Side-chain swaps in a minibinder against a DUF1330 protein

The target is a DUF1330 domain-containing protein from Pseudomonadota.

Target sequence: MLTKAYIIGNNTIIKKKEYAEYAAKVPQTLKKYNGRFLARGGDTVTLDGEPTGNRNVIIEFPSFEMAKAWYFSKEYQEVVHKRLHNADGYLLIAEGINDGE

Starting minibinder: ELFEEEVDGYFVVAAVYGYTKRGRKEYYLDLVIVPDEESKEVEMFEAELPIDTDDEKKAEKIGKKIFEEAIEFVKKNGLDPKKLKEFLKKLL

Co-folded model of the target and the binder:
């Protein structure tokens, strides 16, 4: 069975209106790749350390390859500039684990 | 299709989109609201709402109506995420 993968994003929104246009379009880009939000900008409590961004997202994908395919898809790449230009931070792909399966 | 409006110091964005799952067309609205002023509490509201139709033009009409209802809600009540989510669920 394929190991799931997770987009982990931590960003500070700089230009809210432009970022909102990006954010509103992201869910449609995920559908073809079976991505789903597990966390989408909810409240965050810092327990230790000094995080640089205050907006956190987690997106689950069925596999590492599906997460990569989504990120490099035409659909996502058409909107990604609105995040890159209007927020500071990062996205990364983290490999999941297959506990008990 | 994207709808946008500024209301009472908030910027409201809605996107209606379709997705075909196993031969069936499904439609969704993604609603995003952010403050457009730095003095407001930094809060972002996001909700993805299914639209109960398989017709694209009907989905866009329903989505625009939900967008307009959200704007009226914010005008009357300000942005209260929990109350807005409850309000939107009753529309659907």
């Amino acid at each position: 069975m394929l190991t799931k993968a997770y987009i982990i994003g931590n960003n500070t929104i700089i230009k809210k209106k432009e970022y909102a246009e990006y954010a509103a379009k992201v869910p449609q880009t995920l559908k073809k790749y079976n991505g789903r939000f597990l966390a989408r900008g909810g409240d965050t409590v810092t327990l230790d350390g000094e995080p640089t961004g205050n907006r956190n997202v987690i997106i689950e994908f069925p596999s590492f390859e599906m997460a990569k395919a989504w990120y490099f898809s035409k659909e996502y790449q058409e909107v990604v500039h609105k995040r890159l230009h209007n927020a500071d931070g990062y996205l990364l792909i983290a490999e999941g684990i297959n506990d008990g399966e | 299709e994207l709808f946008e409006e500024e209301v009472d110091g908030y910027f409201v964005v809605a996107a209606v989109y379709g997705y075909t799952k196993r031969g069936r067309k499904e439609y969704y609205l993604d609603l995003v609201i952010v403050p457009d002023e730095e003095s407001k509490e930094v809060e972002m509201f996001e909700a993805e709402l299914p639209i109960d139709t398989d017709d694209e033009k009907k989905a866009e009409k329903i989505g625009k109506k939900i967008f307009e209802e959200a704007i009226e809600f914010v005008k009357k009540n300000g942005l209260d995420p929990k109350k807005l989510k409850e309000f939107l669920k009753k529309l659907l």

All structures and binding changes here were computed, with each variant judged by its predicted interface and none measured.

The first mutant, F11→E/Y19→F/E46→D, ranked about level with the starting design, which was kept. On the binder's second strand, E11 added a salt bridge to target K17, while F19 gave up a hydrogen bond to the backbone of target K31. On the fourth strand, the shorter D46 still paired with target R40 and R55. Gains and losses may have cancelled.

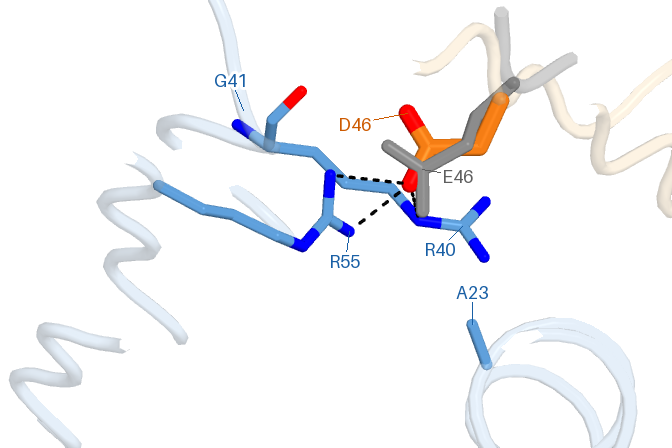
E46→D near target R40 and R55, with the old side chain gray, the new one orange and target residues blue. In every panel, a dashed line is a polar contact in that particular model; the discussion ignores those that don't recur across predictions.

V13→A/D30→S/E38→D was predicted to strengthen binding and became the best design so far. Binder positions 13 and 30, on the second and third strands, face a target helix. A13 only grazed target A20 and A24, and S30 traded a salt bridge with target R40 for a hydrogen bond to the backbone of A24. Smaller side chains may let the sheet settle closer, though no swap was tested alone. The loop residue D38 made no lasting contact.

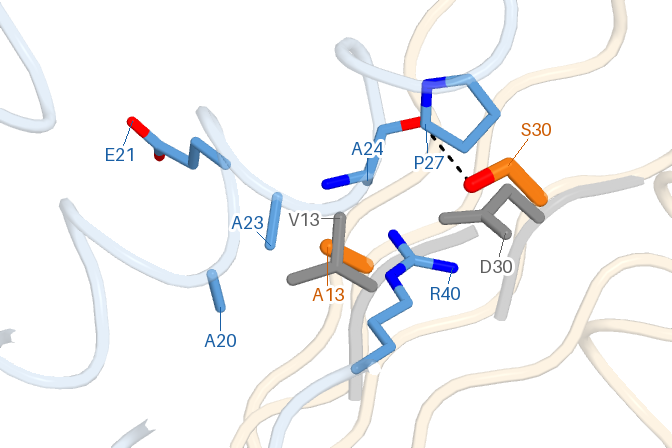
D30→S and V13→A beside target A20, A24, P27 and R40.

Built on that design, Y19→W/A47→E/E48→L ranked far lower. W19 reached beyond target K31 to N34 and G35, the backbone of E47 bonded to target R40, and L48 spread from target P27 to F37 and R40. However, binder Y17 and Y28 both lost target K31, so the new contacts may have displaced more useful ones.

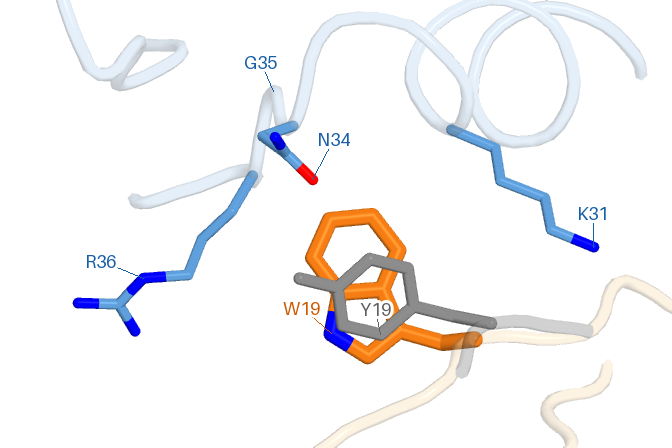
Y19→W near target K31, N34 and G35, with the old binder laid onto the new pose.

E4→I/Y17→N/E37→D was predicted to weaken binding greatly. I4 removed a like-charge pairing with target E21, but N17 kept only target Q28, where the ring had also covered P27 and K31. In the binder's loop, D37 lost glutamate's hydrogen bonds to the backbone of target K16 and K17. Both shortened side chains plausibly contributed.

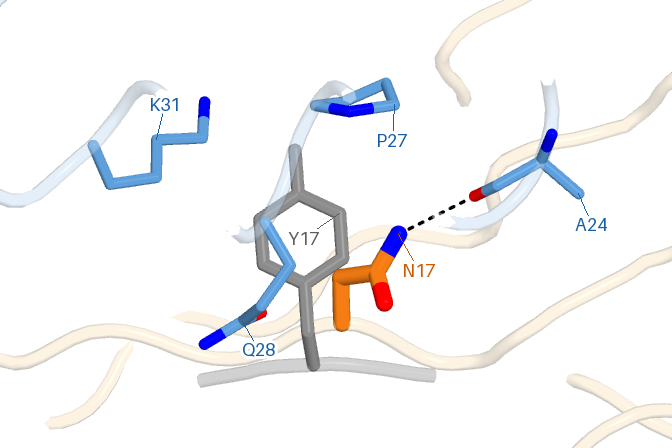
Y17→N facing target P27, Q28 and K31.

L2→F/Y17→F/Y19→D ranked higher and took over as the best design so far. F2, on the first strand, lay against target E21 and K25, as leucine had. F17 still covered target P27, Q28 and K31, and D19 stayed against K31. An acid may suit that lysine's surroundings, but these nearly unchanged contacts do not explain the gain.

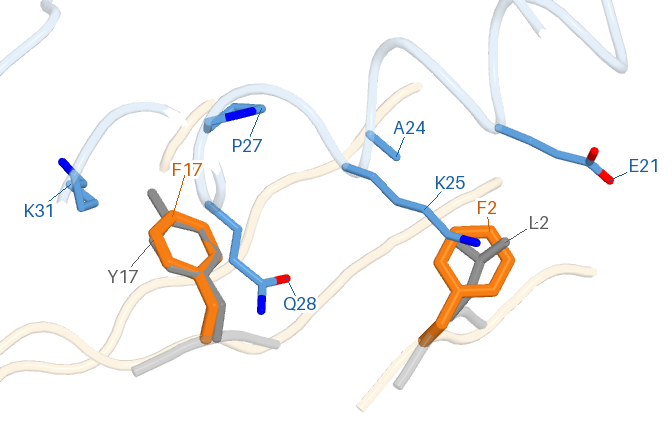
Y17→F and L2→F along target E21, K25, P27, Q28 and K31.

F11→Y/A15→V/K58→E left predicted binding essentially unchanged and was not adopted. Y11 added a hydrogen bond to target E21, and V15, on the second strand, made fuller contact with target A24 and reached K25. Position 58, in a binder helix, had no stable contact either way. Extra contacts did not amount to a better design.

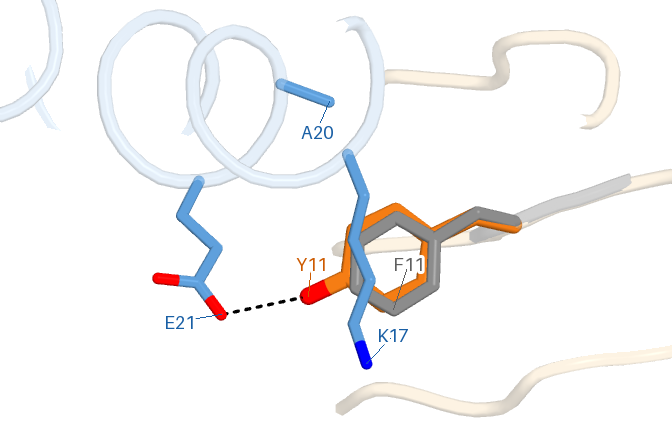
F11→Y beside target K17, A20 and E21.

E4→S/F11→E/S39→Y fell far down the ranking. S4 shed the like-charge pairing with target E21, E11 paired with target K17, and Y39 reached target I13 and I14. Meanwhile, binder P35 and D36 lost target K16, and binder E37 lost K15. Since F11→E had appeared in a neutral mutant, the bulky tyrosine disturbing its loop is one plausible cause.

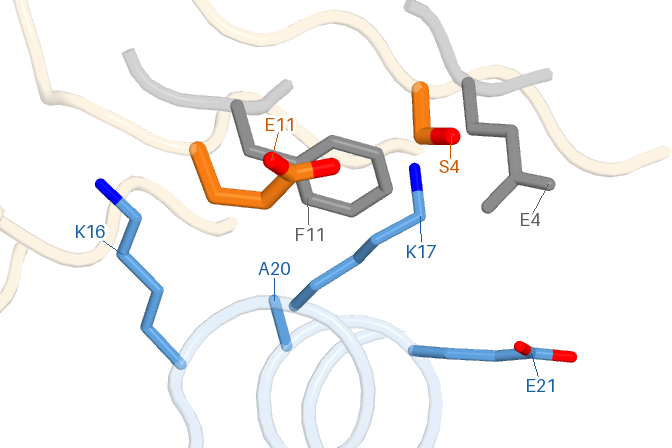
F11→E and E4→S near target K16, K17, A20 and E21.

Weaker binding was predicted for F2→Y/F17→T/E41→Q. Y2 kept the same partners, but T17 no longer reached target P27, and the loop residue Q41 lost its backbone hydrogen bond to target K16. As with asparagine, a small polar residue at binder position 17 seemed a poor substitute for a ring lying against proline.

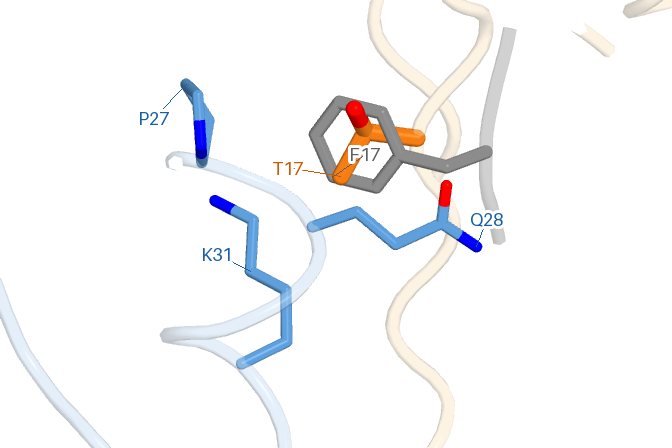
F17→T opposite target P27, Q28 and K31.

E6→Q/D19→L/V34→E ranked much lower. On the first strand, neutral Q6 lost the salt bridge to target K17, while L19 still touched target K31. On the third strand, E34 kept target K16 but lost A20, and the adjoining loop loosened its hold. A charged group probably suits that alanine's methyl less well than valine does.

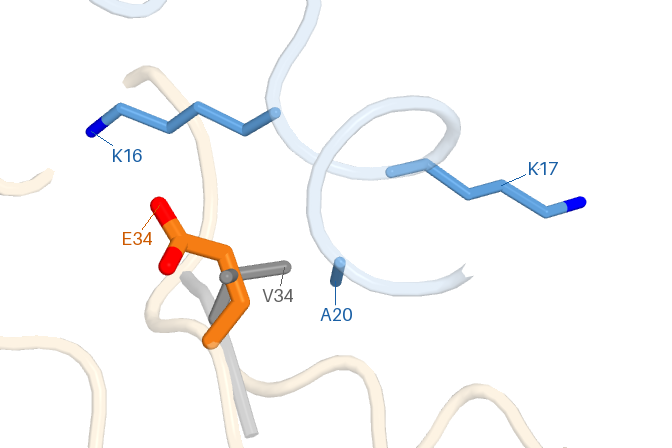
V34→E next to target K16, K17 and A20.

For A13→W/D19→Q/V34→M, predicted binding weakened sharply. Q19 stayed on target K31, W13 pressed against target A20, E21 and A24, and M34 extended to target I13. Yet binder F2 lost target E21, and binder E6 lost its bridge to target K17. The large tryptophan may have wedged the first strand away from the helix.

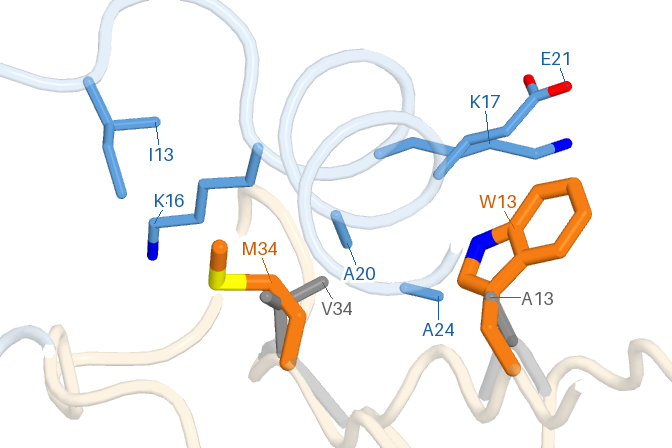
V34→M and A13→W among target I13, K16, A20, E21 and A24.

E4→R/S30→M/E46→F also ranked far below the best design so far. R4 turned a likely repulsion into a salt bridge with target E21. However, M30 could not make serine's hydrogen bond to target A24, and F46 touched target R40 and R55 without balancing their charge. Those polar losses probably outweighed the new pair.

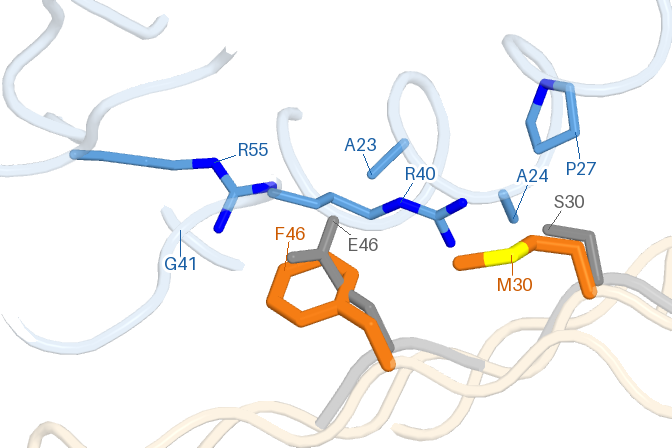
S30→M and E46→F near target A24, P27, R40 and R55.

F11→Y/F17→Y/D19→S made no clear difference to the ranking and was set aside. Both tyrosines kept the contacts of the phenylalanines, and S19 still met target K31. This suggests that either ring serves at binder positions 11 and 17, and that position 19 need not be acidic.

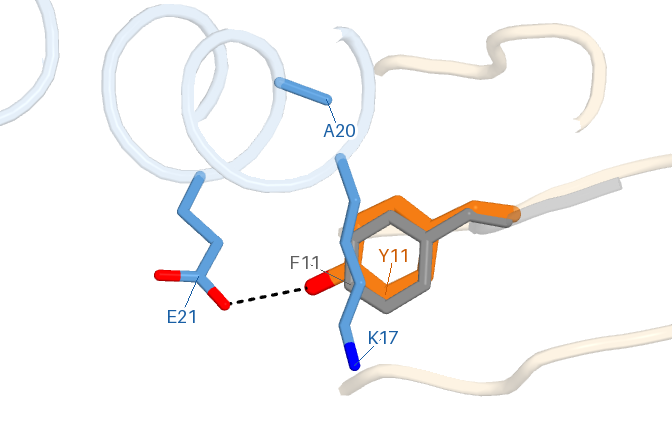
F11→Y against target K17, A20 and E21.

A large loss of binding was predicted for F2→W/S30→V/V32→Y. W2 added target A24, but V30 lost the hydrogen bond to that residue's backbone. Y32, on the third strand, kept valine's contacts with target A20, A23 and A24 and bonded to R40. Binder V34 lost target A20, hinting that the added bulk kept the sheet from lying flat.

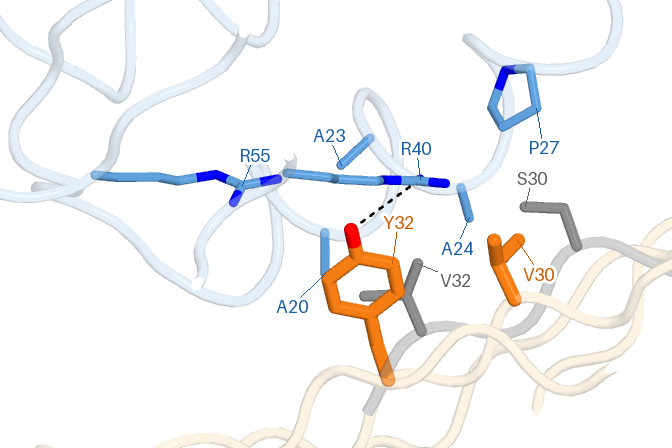
V32→Y and S30→V facing target A20, A23, A24 and R40.

F11→Y/E37→D/E46→D ranked far lower. Y11 retained target K17 and A20, and D46 kept its bridges to target R40 and R55. D37 again lost the bonds to the backbone of target K16 and K17, although binder D38 picked up contacts there. The other two swaps had appeared in neutral mutants, making E37→D the likeliest cause. Glutamate's extra carbon may supply the necessary reach.

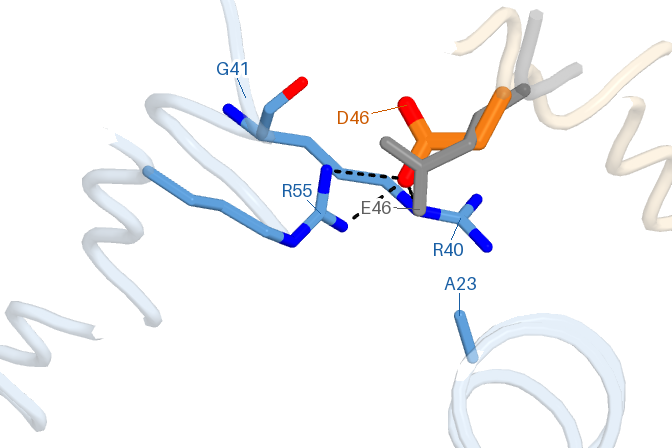
E46→D beside target R40 and R55.

V32→D/M44→Y/E46→D was predicted to weaken binding severely. D32 gained a salt bridge to target R40 and a hydrogen bond to the backbone of A24, but lost A20. The loop residue Y44 touched target I13 in place of target Y19, while D46 held its bridges. Burying a carboxylate among the target's alanines may cost more than its new bonds repay.

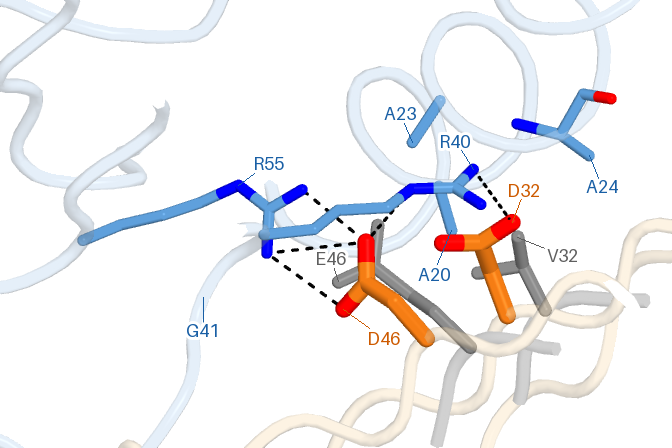
V32→D and E46→D near target A20, A24, R40 and R55.

E41→L/E46→T/E48→D ranked lower. L41 kept the hydrogen bond to target K16, which uses the binder's backbone. T46 lost the salt bridges to target R40 and R55, and the shorter D48 touched target P27 instead of pairing with K31. Poorer charge matching along the fourth strand is the likely explanation.

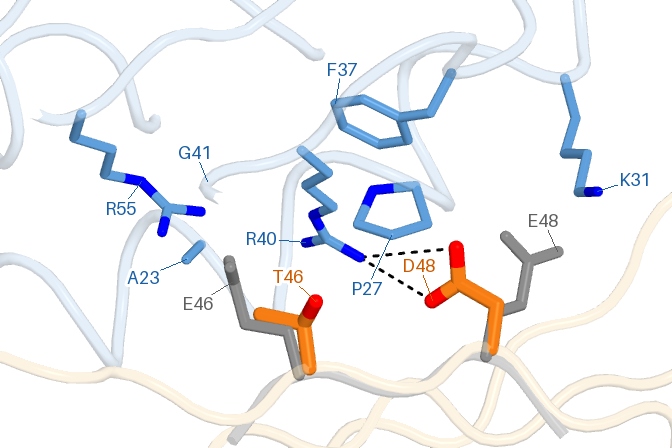
E46→T and E48→D near target P27, K31, R40 and R55.

Predicted binding dropped steeply with S30→A/P35→A/E48→G. A30 lacked the hydroxyl that had bonded to target A24, G48 lost the bridge to target K31, and A35 only brushed target K16. Binder D36 and E37 also lost hydrogen bonds to K16, perhaps because proline at the end of the third strand had held their loop in shape.

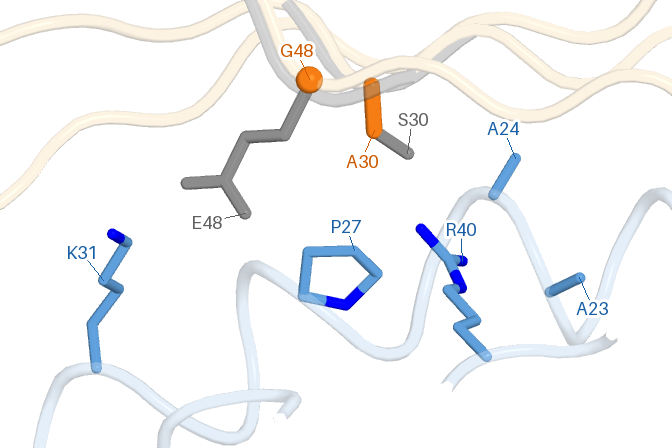
S30→A and E48→G opposite target A24, P27 and K31.

F11→L/V32→I/E37→S ranked much lower. I32 preserved valine's contacts, but L11 kept only target K17, losing A20 and E21. S37 made no lasting contact at all. This again points to the long glutamate in the binder's loop, though losing the ring at position 11 may also have mattered.

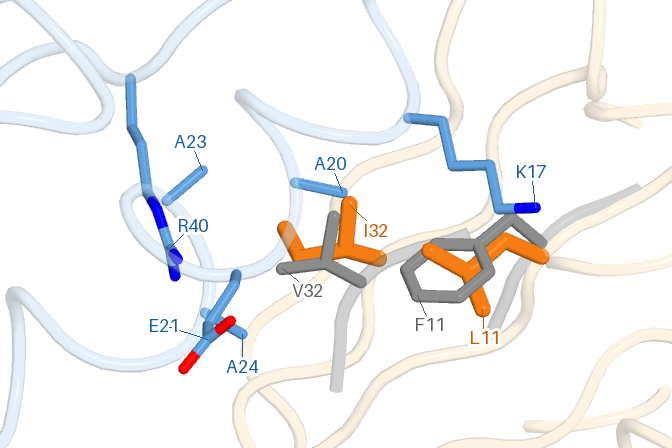
V32→I and F11→L along target K17, A20, E21, A23 and A24.

F17→Y/A47→V/E48→R was predicted to weaken binding. Y17 kept the ring's usual contacts, and V47 lost only a faint touch on target R40. R48 replaced a salt bridge to target K31 with like charges side by side. Since F17→Y had been tolerated earlier, the charge reversal is the most plausible cause.

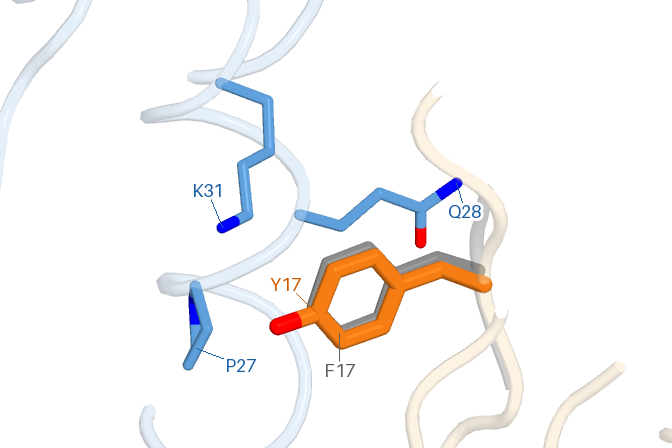
F17→Y against target P27, Q28 and K31.

The best design overall carried V13→A/D30→S/E38→D together with L2→F/Y17→F/Y19→D. It ranked far higher than the start, and its interface was predicted with confidence.

Final minibinder: EFFEEEVDGYFVAAAVFGDTKRGRKEYYLSLVIVPDEDSKEVEMFEAELPIDTDDEKKAEKIGKKIFEEAIEFVKKNGLDPKKLKEFLKKLL

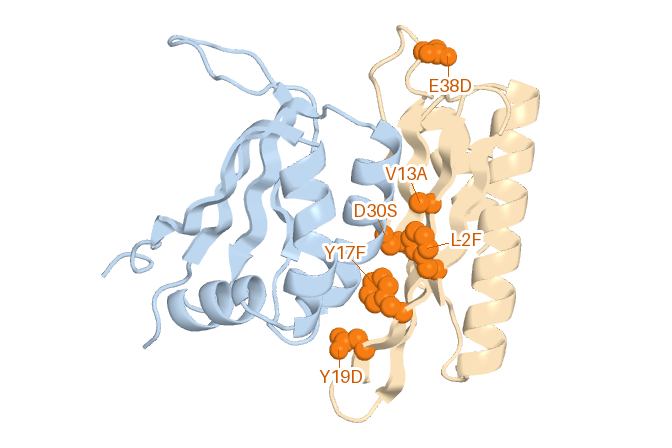
The final complex, with the target pale blue, the binder pale orange and side chains that differ from the start as orange spheres.

For this target, the predictions favor a binder sheet with compact side chains over target A20, A23 and A24: alanine at binder position 13, a hydrogen-bonding serine at 30, and valines at 32 and 34. Around them, they favor aromatic rings at 11 and 17, the latter covering target P27, Q28 and K31, with phenylalanine at 2 beside target E21 and K25. Binder position 19 accepted aspartate or serine.

At the edges, the predictions favor binder acids facing target bases: E6 at K17, an acid at 46 by R40 and R55, and E48 at K31. They also favor keeping binder P35 and a full-length E37, whose loop holds target K15 through K17. Because swaps came in groups, these preferences are inferences. The changes to avoid appear to be large or charged groups over the target's alanines, loss of the ring at 17, a shorter side chain at 37, and removal or reversal of the fourth strand's negative charges.